Side-chain replacements in a nanobody against a Cytophagales ATPase

The starting design is a 112-residue nanobody (VHH) that sits on a mostly helical surface of its target, an ATPase from Cytophagales. The target sequence may cover just one domain of that protein.

Target sequence: MENTYPTIVAAVTGIISKNKGVKRSAILVKDNLKELGLDQLDVVDLILAVEKKYHITIPDEVPVETVTDLARFVYTHAAA

Starting nanobody sequence: EVQLVESGGGLVQAGGSLRLSCVASGIIVSLQQMAWYRQPPGNERDWVATIVGDEIVYADSVKGRFTVSRDNAKNTLYLQMNSLEPEDTATYYCWDYFNKIWGQGTLVTVSS

Computed backbone of the complex, before any changes:
Amino acid sequence: MENTYPTIVAAVTGIISKNKGVKRSAILVKDNLKELGLDQLDVVDLILAVEKKYHITIPDEVPVETVTDLARFVYTHAAA
Amino acid sequence: EVQLVESGGGLVQAGGSLRLSCVASGIIVSLQQMAWYRQPPGNERDWVATIVGDEIVYADSVKGRFTVSRDNAKNTLYLQMNSLEPEDTATYYCWDYFNKIWGQGTLVTVSS
């Protein structure tokens, strides 16, 4: 229940909204992190926040270009 | 395998209403992030609305006229379209963000 795909999307969206001041509605529409205004450092900070929240490690070779990329990775790996 | 099948499109007069359905298989609609898109003739696909969990967001051009809902027993996503205008004419598609799957589309034509 806590780690359903919708709740993970909500959590990632919340981190981005808080850190970048982007409206949640814009994040849910424009999935692409660059289009939301996140530079490389922003993406690293986002990944670190997500790793801490869900107690996972996201390997460098995992491409994180979209909110969906990140949420999908969390969904498939955090339940363990 | 994941499949999305849209239906309910047709010809309707301006000011009219229509309800589109997106029947899903291979996923549970209530556990997905899904969207409606539309493609006007000769144009690119435009975002209409997104639903994830209990959160629904709409494009400004349809806000107040279109409503997204689900029927979990039928594993179906709906788009209720009211106060239709000729510019709403398009092929409407449902989209599953997680699986990156489009439906085949259903054509809506709004006559003036």

Numbering runs sequentially along each chain, with no antibody scheme. In the binder's CDR2 loop, Val52 rests against target Pro6, Val9 and Leu28, and Val57 against target Ser25 and Leu28. Between them, binder Glu55 forms a salt bridge with target Arg24 and also leans on Leu28. Framework Trp47 covers target Val29. In CDR3, Phe98 lies against target Tyr5, Arg72 and Tyr75, with a backbone hydrogen bond to Arg72, while binder Lys100 puts a like charge near that arginine.

All structures and binding changes here are computed predictions, and none has been checked by experiment.

1. What happens when the binder takes the CDR3 replacement Phe98→Val? Result: predicted binding is about the same, and the starting design remains the parent sequence, the best so far on which each trial is built. Valine still meets target Tyr5 but gives up Arg72 and Tyr75, including the backbone hydrogen bond. This suggests that the ring's extra reach adds little at this stage.

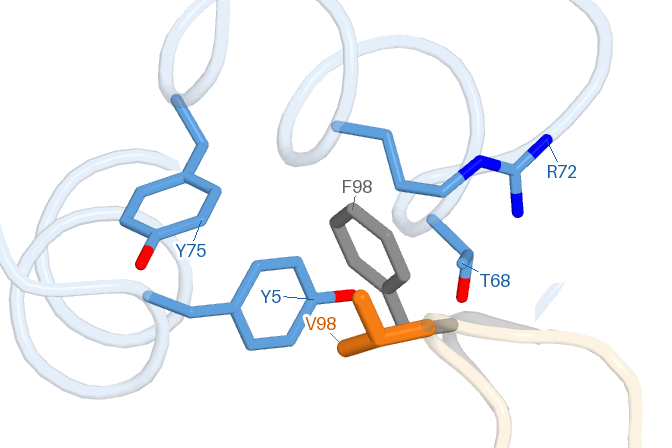
Binder Phe98→Val, with the old side chain in gray, the new one in orange, and target Tyr5, Thr68, Arg72 and Tyr75 in blue. In every panel, a dashed line is a polar contact in that particular model; the text goes by what most predictions agree on, which may be fewer bonds.

2. How does the binder fare with Val52→Trp in CDR2? Result: it is far less likely to bind, by the model, and the replacement is dropped. Valine fits against target Pro6, Val9 and Leu28, whereas the tryptophan variant cannot be placed reliably on the target. The large indole ring is probably too bulky for this nonpolar patch.

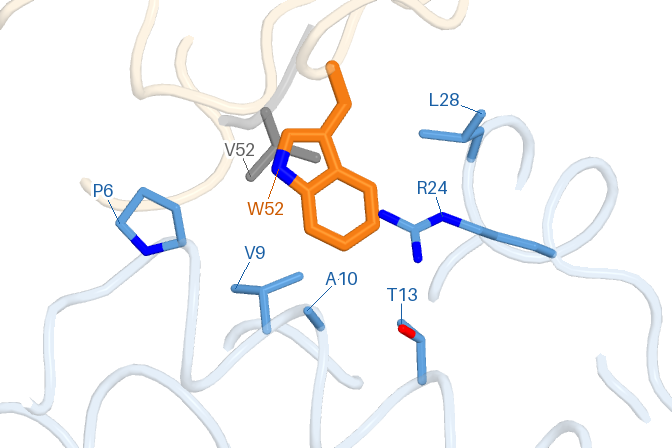
Binder Val52→Trp beside target Pro6, Val9, Ala10 and Leu28.

3. What does Gly53→Pro do in the binder's CDR2? Result: it is expected to hurt, so glycine stays. Glycine only grazes target Pro6, and with proline the model settles on no clear binding arrangement. With so little contact to lose, a plausible cause is that proline's ring restricts the backbone and disturbs the loop's shape.

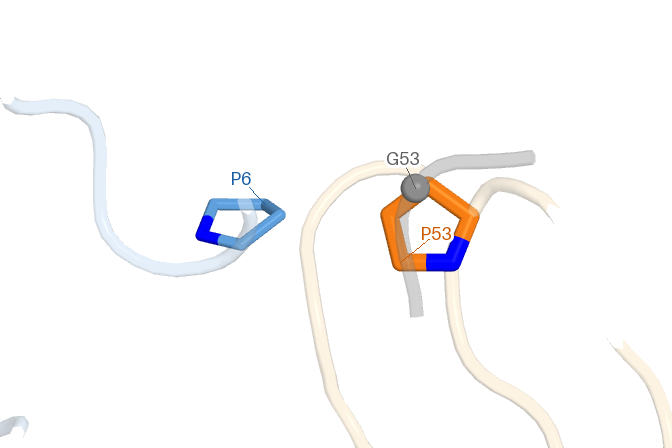
Binder Gly53→Pro next to target Pro6.

4. What follows from Ser30→Lys/Val52→Ile/Val57→Thr/Phe98→Val, spread over the binder's three CDRs? Result: the set is expected to hurt greatly and is discarded. In the parent sequence, Ser30 brushes target Pro6, the valines flank target Leu28, and Phe98 reaches target Tyr5, Arg72 and Tyr75. The variant has no dependable placement. Phe98→Val alone is about neutral, which points to the other replacements or the combination without singling one out.

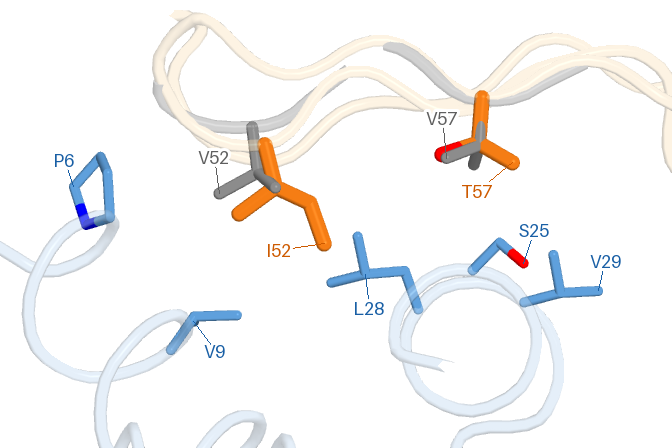
Binder Val52→Ile/Val57→Thr, overlaid on the parent's pose, with target Pro6, Val9, Ser25, Leu28 and Val29.

5. Does Tyr97→His in the binder's CDR3 change the outlook? Result: the design is about as likely to bind as before, by the model, and tyrosine stays. Tyrosine only skims target Leu28, Val29, Asp31, Thr68 and Arg72, and histidine makes a similarly faint contact with Thr68. In this parent sequence, the position seems to contribute little.

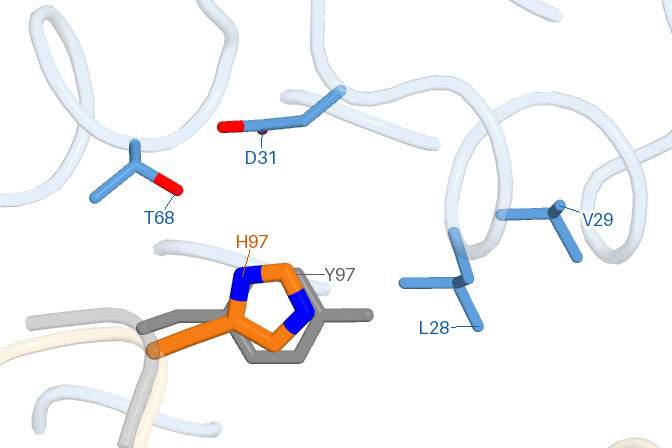
Binder Tyr97→His near target Leu28, Val29, Asp31 and Thr68.

6. What is the effect of Leu31→Glu in the binder's CDR1? Result: it is expected to help, and the variant becomes the parent sequence. Both side chains merely brush target Tyr5 and Pro6, so their own contacts do not explain the gain. Elsewhere, binder Gln33 and Tyr97 acquire hydrogen bonds to the backbone of target Leu28, while binder Val57 slips off that leucine. The benefit may come indirectly, from a shift in how the nanobody sits.

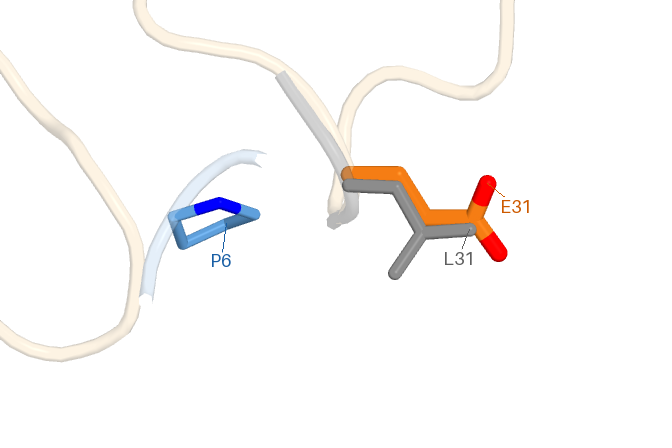
Binder Leu31→Glu near target Pro6.

7. How does the binder respond to Gln33→Arg/Gly53→Leu/Val57→Ile/Phe98→Leu? Result: it is more likely to bind, by the model, and all four replacements enter the parent sequence. In CDR1, Arg33 keeps glutamine's hydrogen bond to the target Leu28 backbone and adds a salt bridge with Asp31, a hydrogen bond to Thr68 and contact with Val9. Binder Leu53 settles on target Pro6, and binder Ile57 extends from target Ser25 to Leu28 and Val29.

Binder Leu98 retains target Tyr5 and Arg72, though not Tyr75 or the backbone hydrogen bond. Binder Val52 also leaves target Val9, and binder Tyr97 loses its bond to the target Leu28 backbone. Arginine's polar network is an attractive explanation, but this trial cannot divide the credit.

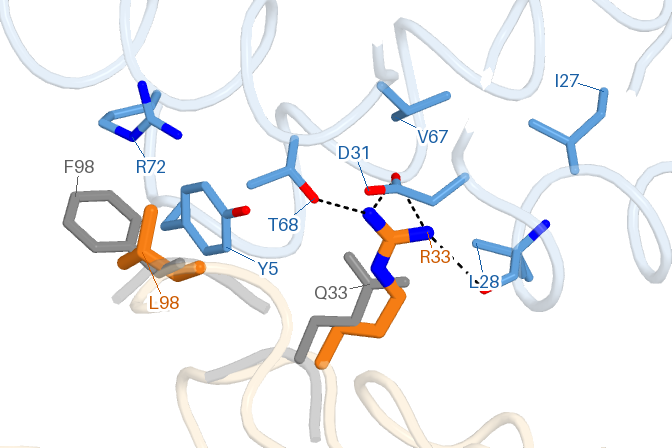
Binder Gln33→Arg/Phe98→Leu among target Tyr5, Leu28, Asp31, Thr68 and Arg72.

8. What comes of Arg33→Lys in the binder's CDR1? Result: binding is far less likely, by the model, and arginine is retained. Lysine preserves the salt bridge with target Asp31 and the bond to the Leu28 backbone, and it lies against Leu28. However, it misses target Val9 and Thr68, and binder Tyr97 loses the hydrogen bond it makes in the parent sequence to the target Val29 backbone. Charge alone appears insufficient, perhaps because arginine's broad guanidinium group spans partners that lysine's amine cannot.

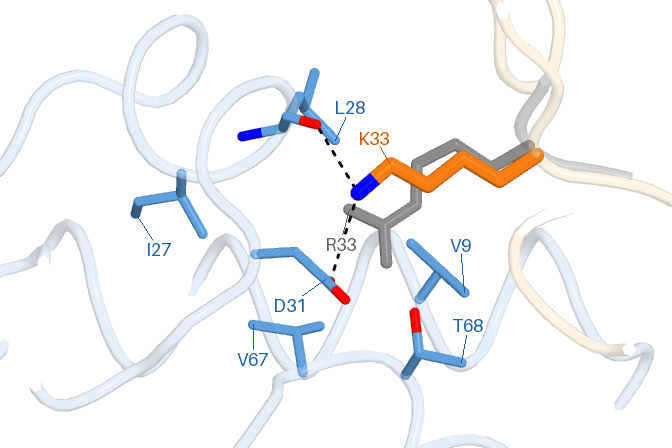
Binder Arg33→Lys with target Val9, Leu28, Asp31 and Thr68.

9. What does Arg33→Asp do at the same binder position? Result: it is expected to hurt badly and is not kept. Arginine engages target Val9, Leu28, Asp31 and Thr68, while the aspartate variant yields no trustworthy complex. Aspartate is probably too short to reach those partners, and its negative charge may repel target Asp31.

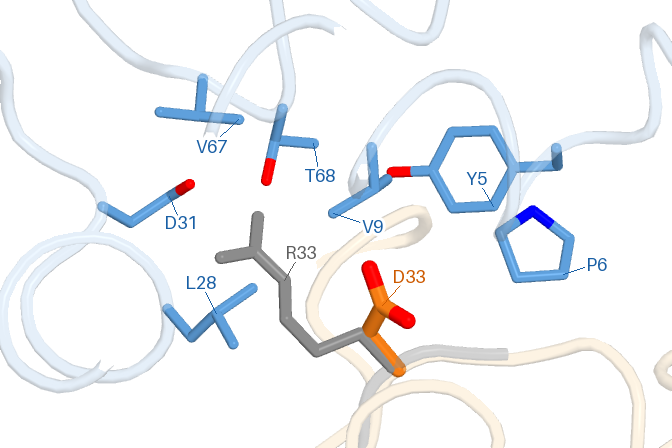
Binder Arg33→Asp, overlaid on the parent's pose, with target Val9, Leu28, Asp31 and Thr68.

10. How does Glu55→Gly/Ile57→Leu/Tyr97→Thr/Leu98→Tyr play out in the binder's CDR2 and CDR3? Result: the variant is much less likely to bind, by the model, and the parent sequence stands. The old residues supply the salt bridge to target Arg24, the hydrogen bond to the target Val29 backbone, and close contact with target residues including Tyr5, Leu28 and Arg72. The new arrangement is too uncertain to read, and no single replacement can be blamed.

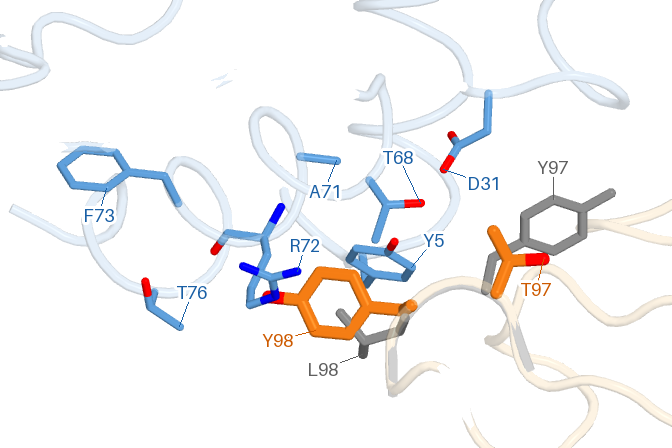
Binder Tyr97→Thr/Leu98→Tyr, overlaid on the parent's pose, with target Tyr5, Asp31, Thr68 and Arg72.

11. What is predicted for a binder carrying Arg33→Tyr/Ile57→Val/Tyr97→Phe/Leu98→Phe? Result: the combination is expected to hurt severely and is set aside. The model finds no convincing way to seat it. Tyrosine cannot reproduce arginine's salt bridge with target Asp31, and Phe97 lacks the hydroxyl that probably bonds to the target Val29 backbone. Either loss could matter, although neither is isolated here. Binder positions 57 and 98 simply return to their starting residues.

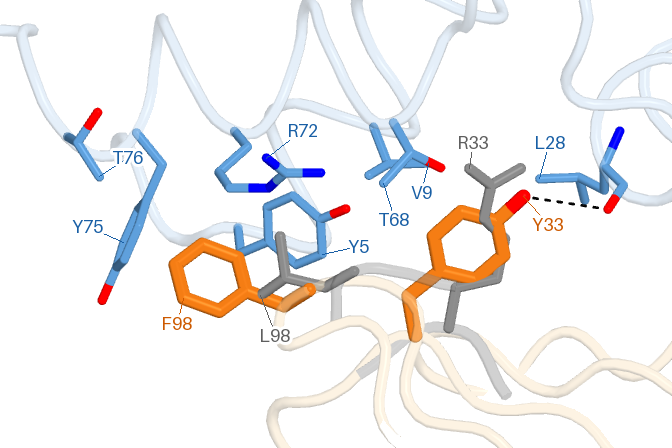
Binder Arg33→Tyr/Leu98→Phe with target Tyr5, Val9, Leu28, Thr68, Arg72 and Tyr75.

12. Where does Tyr97→Met in CDR3 leave the binder? Result: it is far less likely to bind, by the model, so tyrosine remains. Tyrosine bonds to the target Val29 backbone and lies against Asp31, whereas the methionine variant has no well-defined position on the target. Methionine offers neither a hydroxyl nor a rigid ring. The tolerance of histidine in trial 5 belongs to an earlier parent sequence, in which Tyr97 is only loosely engaged.

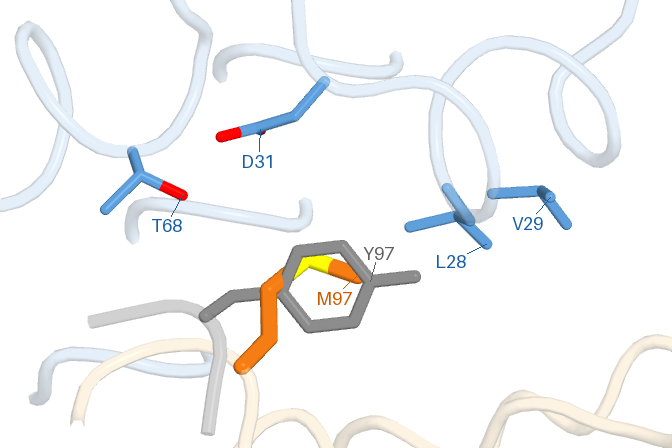
Binder Tyr97→Met beside target Leu28, Val29, Asp31 and Thr68.

13. What happens with Leu53→Phe in the binder's CDR2? Result: the replacement is expected to hurt greatly, and leucine stays. Either side chain rests on target Pro6, but with phenylalanine, binder Val52 loses Pro6 and binder Arg33 loses target Val9. The larger ring may keep its own contact at the cost of displacing its neighbors.

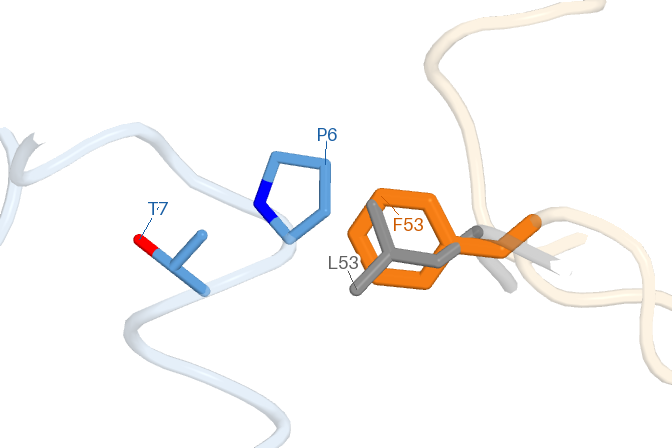
Binder Leu53→Phe with target Pro6 and Thr7.

14. How does Tyr97→Asn in CDR3 affect the binder? Result: by the model, binding becomes much less likely, and the parent sequence is unchanged. Asparagine hydrogen-bonds to target Tyr5 and Thr68 and sits against Tyr5, while binder Leu98 and Lys100 gain contact with target Tyr75 and Arg72, respectively. Gone are tyrosine's bond to the target Val29 backbone and its contact with Asp31. The new interactions apparently cannot make up for that particular attachment.

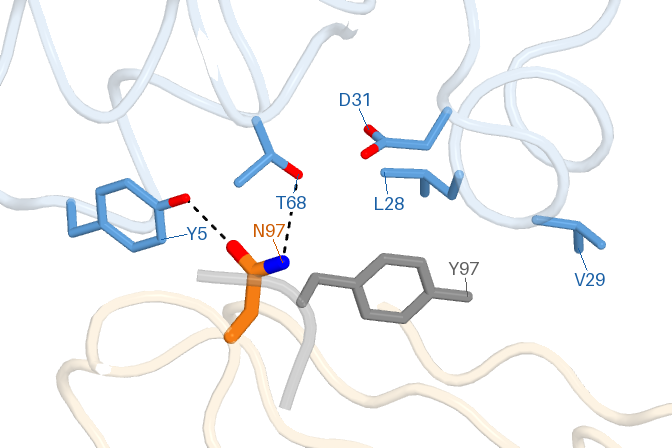
Binder Tyr97→Asn among target Tyr5, Val29, Asp31 and Thr68.

15. What does Val52→Leu do in the binder's CDR2? Result: the design is more likely to bind, by the model, and becomes the parent sequence. Valine touches target Pro6 and Leu28, and leucine holds both while also reaching Val9 and Ala10. Binder Arg33 additionally nestles against target Asp31. Longer by one carbon, leucine seems to fill this nonpolar patch without the bulk of the tryptophan in trial 2.

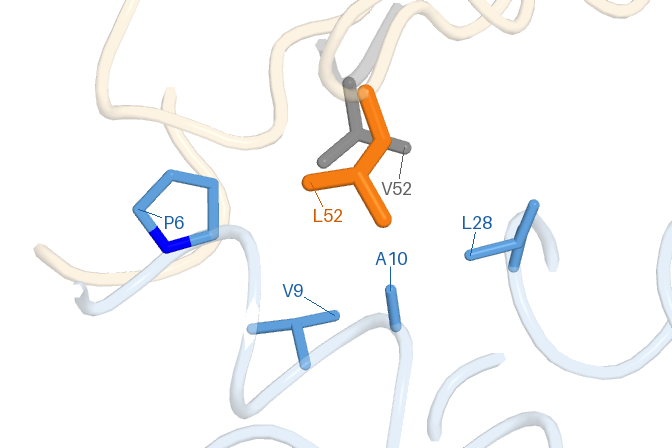
Binder Val52→Leu beside target Pro6, Val9, Ala10 and Leu28.

16. What follows from Met34→Ile in the binder's CDR1? Result: it is expected to make little difference, and methionine is kept. Neither side chain makes a consistent contact with the target, which probably explains the indifference despite the position's closeness to binder Arg33.

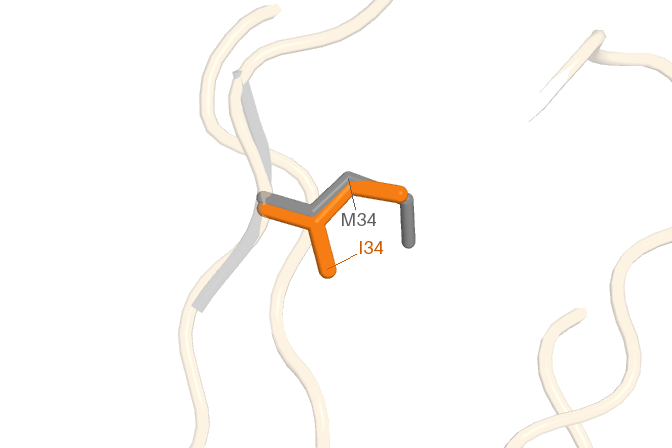
Binder Met34→Ile, with no target residue near enough to be drawn.

17. How does the binder fare with Glu31→Tyr/Gln32→Phe/Glu55→Tyr/Leu98→Gln? Result: the set is expected to hurt badly and is not adopted. Binder position 31 stays peripheral, and Phe32 turns a glancing contact with target Tyr5 into a closer one. Binder Tyr55 keeps target Leu28 but forfeits the Arg24 salt bridge. Binder Gln98 trades target Tyr5 for Thr68 and stays against Arg72 without the backbone hydrogen bond. Binder Arg33 and Leu52 also lose target Val9 and Ala10, respectively. These losses plausibly outweigh the gains, but their shares are unknown.

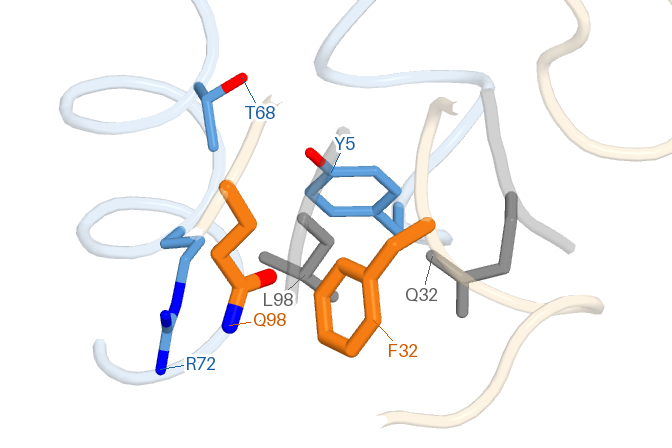
Binder Gln32→Phe/Leu98→Gln with target Tyr5, Thr68 and Arg72.

The best design overall comes from trial 15 and carries Leu31→Glu/Gln33→Arg/Val52→Leu/Gly53→Leu/Val57→Ile/Phe98→Leu. It is far more likely to bind than the starting design, by the model, and its interface is predicted with confidence.

Final nanobody sequence: EVQLVESGGGLVQAGGSLRLSCVASGIIVSEQRMAWYRQPPGNERDWVATILLDEIIYADSVKGRFTVSRDNAKNTLYLQMNSLEPEDTATYYCWDYLNKIWGQGTLVTVSS

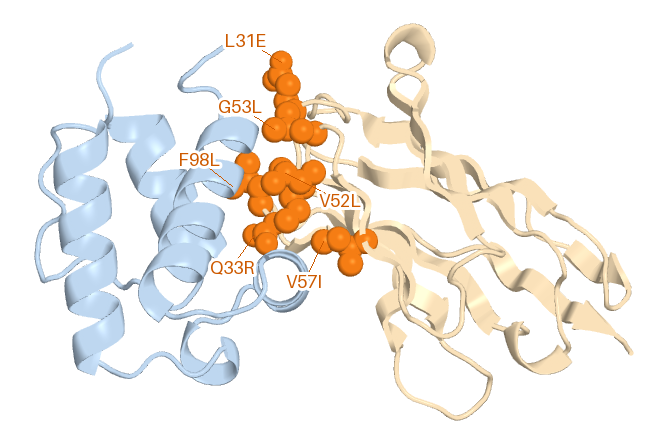
The whole final complex, with the target in pale blue, the binder in pale orange, and side chains that differ from the start as orange spheres.

The predictions favor a binder that combines a polar network with well-fitted aliphatic side chains. At binder position 33 they favor arginine, which links target Asp31, Thr68 and the Leu28 backbone while lying against Val9. Alongside it they favor tyrosine at 97, bonded to the target Val29 backbone. Leucine is preferred at binder position 52, covering target Pro6, Val9, Ala10 and Leu28. Glutamate at binder position 31 is also expected to help, apparently indirectly.

The remaining interface pairs binder Leu53 with target Pro6 and Thr7, binder Ile57 with target Ser25, Leu28 and Val29, and binder Leu98 with target Tyr5 and Arg72. Binder Glu55 keeps its salt bridge to target Arg24, and framework Trp47 stays on target Val29. The separate benefit of each is less certain.

In the binder, the predictions argue against tryptophan at 52, proline or phenylalanine at 53, lysine or aspartate at 33, and methionine or asparagine at 97 once tyrosine is engaged there. On this surface, modelled binding appears to depend more on a side chain's exact reach and shape than on added bulk or matching charge alone.